The surface this nanobody covers on its target, a bacterial DUF2188 domain-containing protein, spans a short helix, the loop that follows it, and a neighbouring stretch of strand and loop. All structures and binding effects here are computed, not measured.

Target sequence: MEIVEIHSRDFWFKIVEFLQQNWALINVDESHKATIYFISDTSKVFDKITYSSKDEARNALRRNGFRRFAEDKEAQKFIDPPRPPYKIGNHPNGPRSSSGKFWLS

Starting nanobody: QVQLQESGGGLVQAGGSLRLSCAASRSDVFFLGANWYRQPPGMQRELVATIKGSGRTDYADSVKGRFTISRDRARNTVYLQMNSLKPEDTGVYYCNAGLVARGSYTFDEYWGQGTQVTVSS

Predicted structure:
Amino acid sequence: MEIVEIHSRDFWFKIVEFLQQNWALINVDESHKATIYFISDTSKVFDKITYSSKDEARNALRRNGFRRFAEDKEAQKFIDPPRPPYKIGNHPNGPRSSSGKFWLS
Amino acid sequence: QVQLQESGGGLVQAGGSLRLSCAASRSDVFFLGANWYRQPPGMQRELVATIKGSGRTDYADSVKGRFTISRDRARNTVYLQMNSLKPEDTGVYYCNAGLVARGSYTFDEYWGQGTQVTVSS
């Protein structure tokens, strides 16, 4: 329902249970804090996590099995990122699908 | 264990139509994206049509408006409807699909064996 404004298009992604695609974008605010927005393949923002820097956010994504889409030429052949608008919503498999059972901070 | 099998190729006169099918051996193969490629005689394989996991489609300029890719997940099949065929559409047509194995973060790419399409003048 509510639109989430995210201007970055440097997508990260992970294929999770039931072949669902979990996507992520990092938004850096004026205080240099970085919020990871998790986006379903139907453009729903279903979770977010804030880190003290962009580097920490990127490291957390890598630690949790996310890959950078621009660097994955094989994935680019078969999937594409969700398109705006991004709206607050639910993931089909629930909020923990962003990282599986546990998120490694 | 994943096998893709194309069918529906053959000889057809220019202006005719064919519908290619690509059947998968497992029910989950086409949840993600699939593509049709073709290899004209003496030329490199080229991308013809794409259907992404989202359902978004895209086409080579040479076939836009004449070809339609579609997917039937219940039948584990991807189709290529080819209308207004031209001699330059002649070639071997291949489907492919990408899968991610459980616990893997990479796509494995699978190809069919190909089906011949010959368009006569």
């Amino acid at each position: 329902m509510e639109i989430v404004e995210i201007h970055s298009r440097d997508f990260w992604f992970k294929i999770v249970e039931f072949l669902q695609q979990n996507w992520a974008l990092i938004n850096v605010d004026e205080s240099h804090k970085a919020t990871i927005y998790f986006i379903s393949d139907t453009s729903k923002v279903f979770d977010k996590i804030t880190y003290s820097s962009k580097d920490e956010a990127r490291n957390a994504l890598r630690r949790n099995g996310f890959r950078r889409f621009a660097e994955d030429k094989e994935a680019q052949k078969f999937i594409d990122p969700p398109r705006p608008p991004y709206k607050i919503g639910n993931h089909p498999n629930g909020p923990r699908s962003s990282s599986g059972k546990f998120w490694l901070s | 264990q994943v096998q893709l099998q194309e069918s529906g190729g053959g000889l057809v006169q220019a202006g005719g139509s064919l519908r290619l099918s690509c059947a998968a051996s497992r029910s989950d193969v086409f949840f993600l994206g699939a593509n049709w490629y073709r290899q004209p005689p003496g030329m490199q394989r080229e991308l013809v049509a794409t259907i992404k996991g989202s359902g978004r489609t895209d086409y080579a300029d040479s076939v836009k408006g004449r070809f339609t890719i579609s997917r039937d997940r219940a039948r584990n099949t991807v189709y290529l409807q080819m209308n207004s065929l031209k001699p330059e559409d002649t070639g071997v047509y291949y489907c492919n699909a990408g899968l991610v194995a459980r616990g893997s973060y990479t796509f494995d790419e699978y190809w069919g064996q190909g089906t011949q399409v010959t368009v006569s003048s």

Numbering is sequential along each chain, with no antibody scheme applied. Every mutation is in the nanobody and is made on the current lead, initially the starting sequence.

## Design 1: N35D

N35D yields a binder predicted to grip the target far less firmly than the current lead. N35, in CDR1, hydrogen-bonds to the backbone of target K77, and with aspartate no reliable binding mode emerges. Aspartate is similar in size but lacks the amide NH2, so the site probably needs a hydrogen-bond donor.

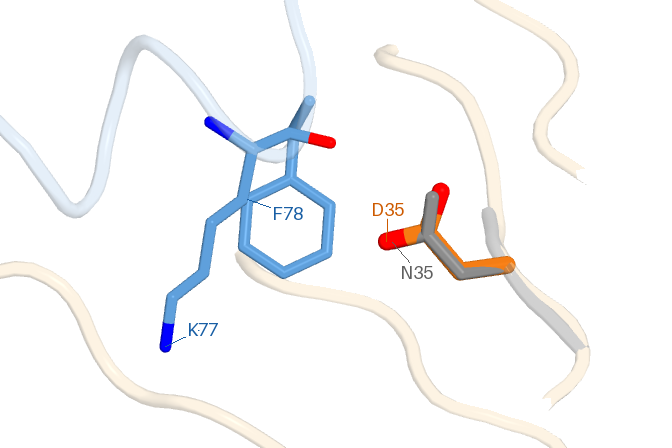
N35D overlaid on the lead's pose near target K77 and F78, with the old side chain gray, the new one orange and target residues blue. The close-ups each come from a single predicted structure, whose polar contacts are dashed; some don't hold up in repeat predictions, and the text doesn't count them.

## Design 2: R56D

Against the current lead, R56D is predicted to make a much poorer binder. R56, in CDR2, forms a salt bridge with target D80 and lies against target R83 despite their like charges. The variant cannot be placed with confidence. Aspartate might suit R83, but it gives up the salt bridge and would likely repel D80.

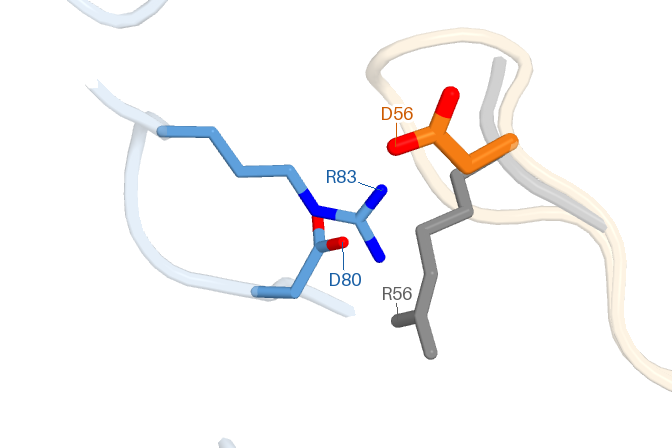
R56D overlaid on the lead's pose beside target D80 and R83.

## Design 3: G98H

With G98H, computed binding is far weaker than the current lead's. G98, in CDR3, only grazes target F78, and the histidine variant has no dependable pose. The ring may be hard to accommodate against the target helix.

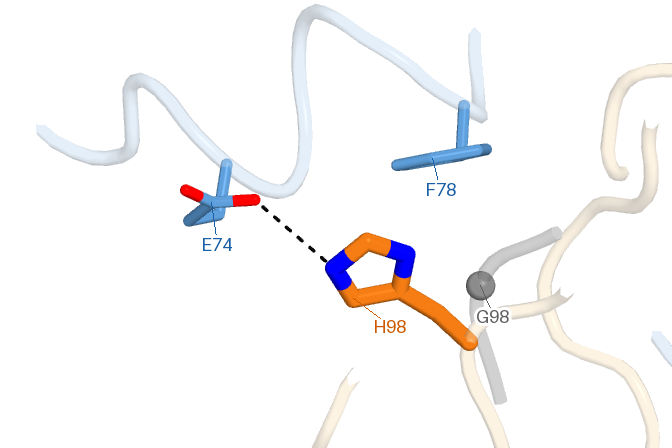
G98H near target E74 and F78.

## Design 4: S54G

S54G gives a looser predicted grip than the current lead has. S54, in CDR2, hydrogen-bonds to target D80, and with glycine the placement becomes uncertain. Losing a hydroxyl well suited to a carboxylate, and making the loop more flexible, could both contribute.

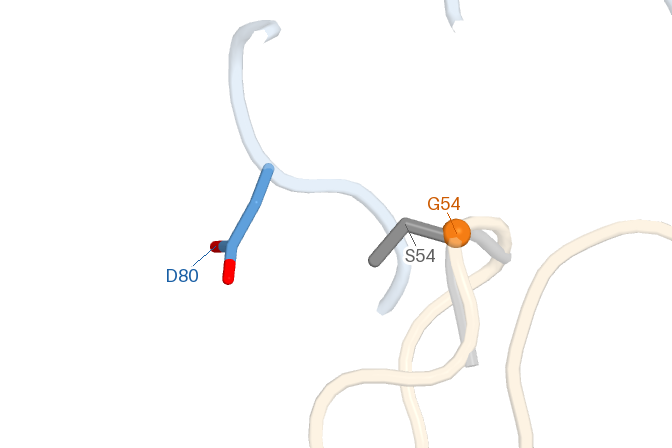
S54G beside target D80.

## Design 5: K52S

Relative to the current lead, K52S is expected to leave a far poorer binder. K52, in CDR2, lies along target F78, I79 and D80 and hydrogen-bonds to the backbone of target Q76. No convincing complex is found with serine, which is presumably too short to do either job.

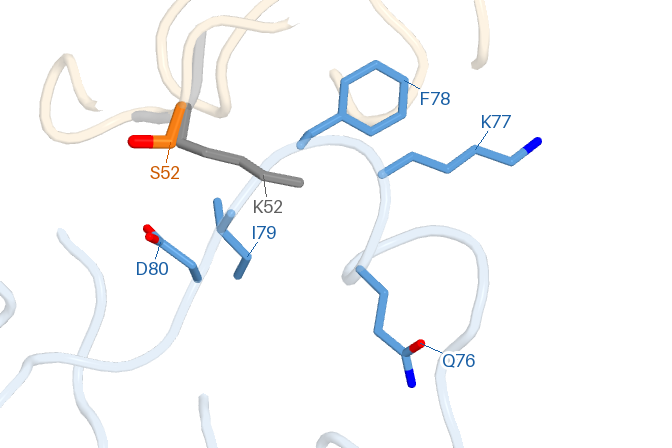
K52S overlaid on the lead's pose along target Q76 to D80.

## Design 6: V100A

The V100A variant is predicted to bind more strongly than the current lead, and takes its place. In CDR3, V100 rests against target I15, whereas alanine only brushes I15 and L19. Binder R102 gains contact with target E17, while binder D28 eases away from L19. The smaller side chain may let CDR3 settle better along the strand.

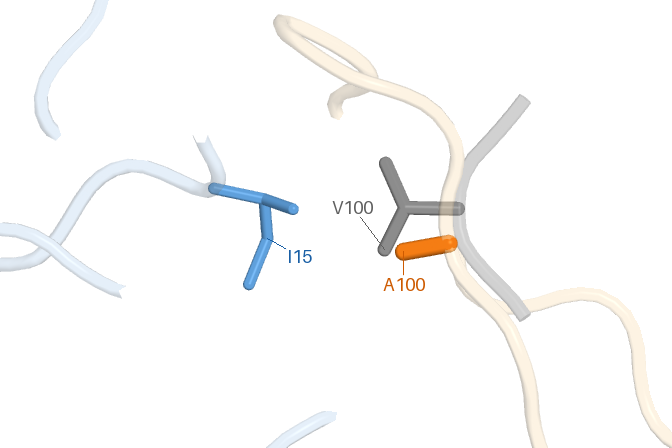
V100A beside target I15.

## Design 7: R56G

R56G yields a far weaker predicted grip than that of the current lead, which now carries V100A. Glycine removes the side chain that pairs with target D80 and leans on R83, and no trustworthy pose remains. No negative charge is introduced this time, which suggests that losing arginine is costly in itself.

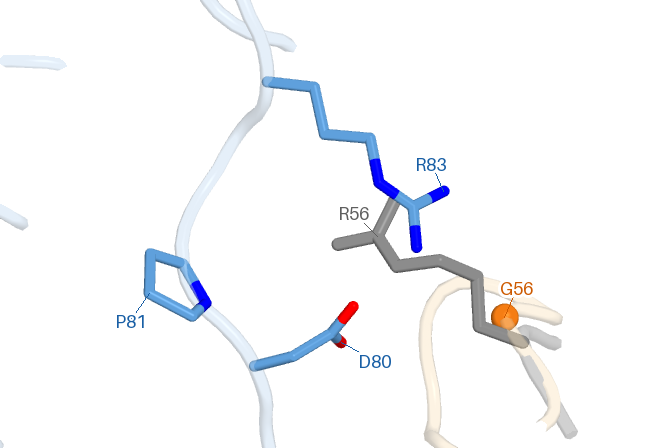
R56G near target D80, P81 and R83.

## Design 8: F31L

Against the current lead, F31L is predicted to make a poorer binder. Both side chains at this CDR1 position sit against target L19, so the contacts do not explain the drop. The aromatic ring may fit better or help support the loop.

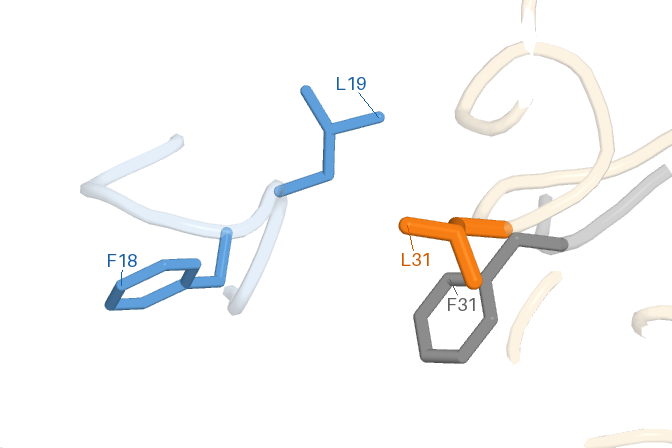
F31L near target F18 and L19.

## Design 9: R56Q

With R56Q, modelled binding is much weaker than the current lead's. Glutamine makes only glancing contact with target D80 and R83, and the salt bridge is gone. All three replacements for R56 fare badly, pointing to a need for arginine's positive charge, its reach, or both.

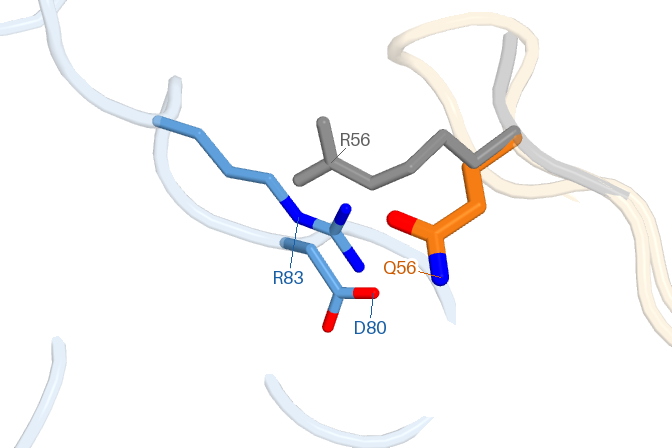
R56Q beside target D80 and R83, with the previous binder overlaid on the new pose.

## Design 10: D28R

D28R yields a binder predicted to hold the target more firmly than the current lead, and it is carried forward. In CDR1, D28 just skims target L19, and arginine makes no lasting target contact. Binder F30 now meets L19 in place of binder F31 and L99, and binder G33 loses its backbone hydrogen bond to target F78. The benefit seems indirect, perhaps a reshaping of CDR1.

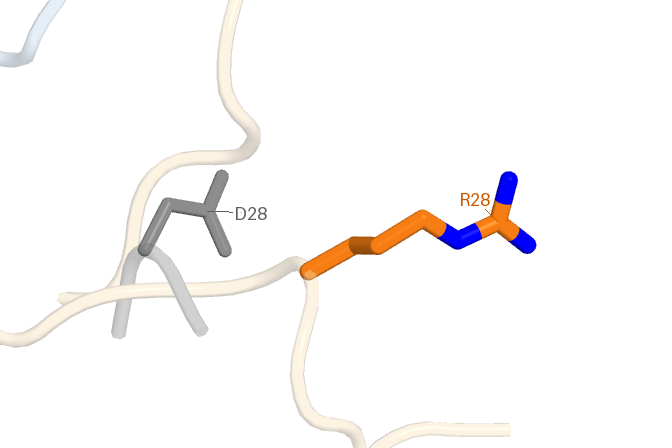
D28R with the previous binder overlaid on the new pose and no target residue close enough to draw.

## Design 11: G98W

Against the current lead, now V100A+D28R, G98W is expected to leave a poorer binder. Where glycine hardly reaches target F78, tryptophan contacts target I15, E74, A75, F78 and I79 and hydrogen-bonds to E74. However, binder F107 loses E74, A75 and F78, moving to target L19, while binder Y105 picks up target E17. Tryptophan apparently competes for F107's seat, so its new contacts come at a price. Together with histidine, this suggests that bulk is unwelcome here.

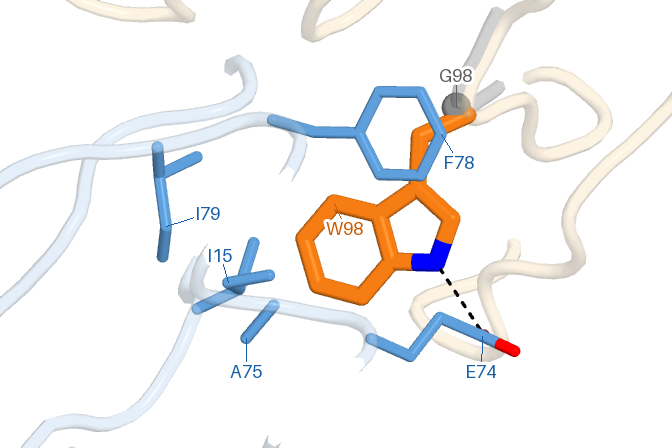
G98W among target I15, E74, A75, F78 and I79.

## Design 12: G33Y

The G33Y variant is computed to bind far more weakly than the current lead. G33, in CDR1, lightly touches target F78, and tyrosine leaves the binding mode unresolved. There is probably no room for a large ring so close to the helix.

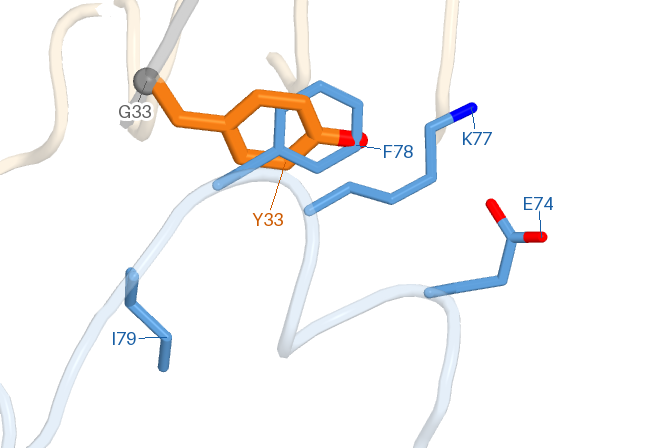
G33Y overlaid on the lead's pose near target E74, K77, F78 and I79.

## Design 13: K52Y

K52Y gives a weaker predicted hold than the current lead has. Tyrosine keeps lysine's contact with target F78, I79 and D80 but loses the hydrogen bonds that, in this lead, reach the backbone of Q76 and K77. Read alongside the larger drop with serine, this suggests that both lysine's long chain and its amine matter.

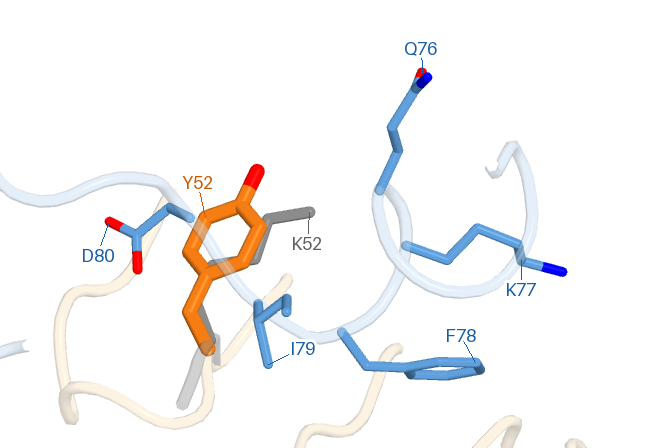
K52Y along target Q76 to D80.

## Design 14: F107N

Compared with the current lead, F107N is predicted to make a much poorer binder. F107, in CDR3, nestles among target I15, E74, A75 and F78. Asparagine finds no stable contact, and the nanobody docks differently. A small polar group probably cannot replace a ring anchored in this largely hydrophobic patch.

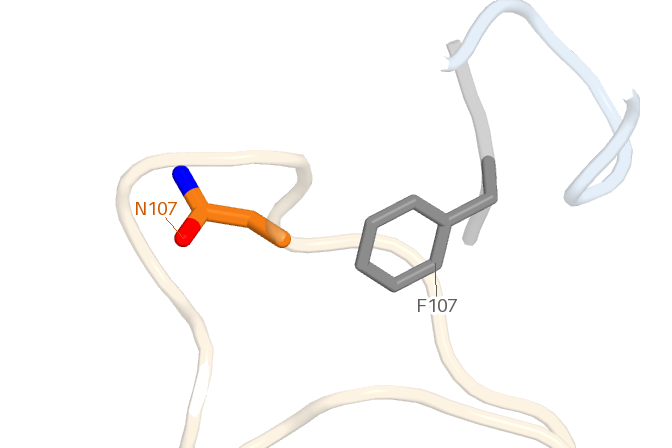
F107N with the previous binder overlaid on the new pose and no target residue near enough to show.

## Design 15: F31W

With F31W, predicted binding falls far below the current lead's. F31 by now has only marginal contact with target L19, yet tryptophan leaves no credible pose. Since leucine also does worse, phenylalanine may have the shape CDR1 needs, though the contacts cannot establish that.

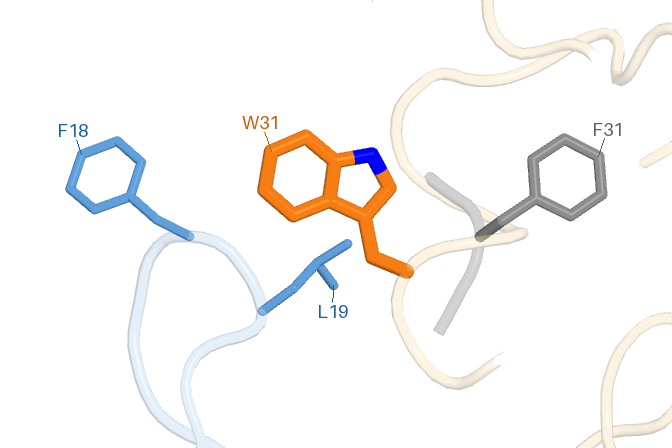
F31W overlaid on the lead's pose near target F18 and L19.

## Design 16: G53S

G53S yields a binder predicted to grip more firmly than the current lead, and it is kept. Serine preserves this CDR2 position's backbone hydrogen bond with target F78 and adds a hydrogen bond to target Q21. Binder N96 also gains a hydrogen bond to target K77, and binder E109 lies closer against that lysine. The small hydroxyl seems to reach a new partner without disturbing the backbone pairing.

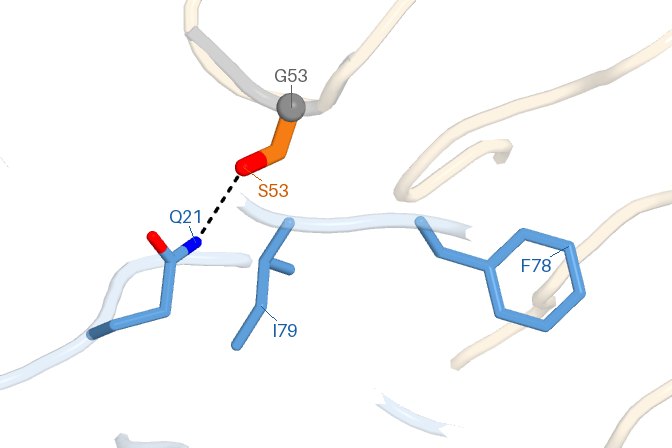
G53S near target Q21, F78 and I79.

## What the target wants

The best design overall is D28R+G53S+V100A, with a confidently modelled interface and far better predicted binding than the starting nanobody.

Final sequence: QVQLQESGGGLVQAGGSLRLSCAASRSRVFFLGANWYRQPPGMQRELVATIKSSGRTDYADSVKGRFTISRDRARNTVYLQMNSLKPEDTGVYYCNAGLAARGSYTFDEYWGQGTQVTVSS

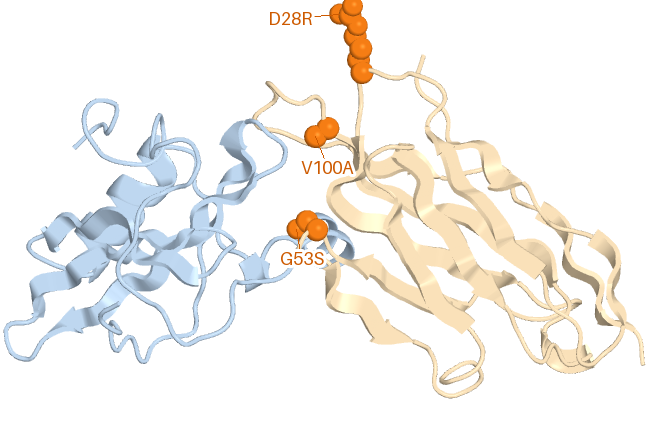
The final complex, with the target pale blue, the binder pale orange and the mutated side chains as orange spheres.

The predictions favor a binder built around target Q76 to D80. That means asparagine at binder position 35 and lysine at 52 to hydrogen-bond with the target backbone, serine at 53 for target Q21 and F78, and serine at 54 plus arginine at 56 for target D80. Binder F107 supplies the hydrophobic anchor against target I15, A75 and F78. Binder F30, L32, N96, R102, Y105 and E109 also meet the target, but their preferences are untested.

Away from that core, the predictions favor alanine at 100, arginine at 28 and phenylalanine at 31, probably through effects on loop shape. They argue against bulky replacements for binder G33 and G98, aspartate at 35 or 56, and trimming the side chains at 52, 54, 56 or 107. Extra contacts appear to be a poor trade when they displace an existing anchor.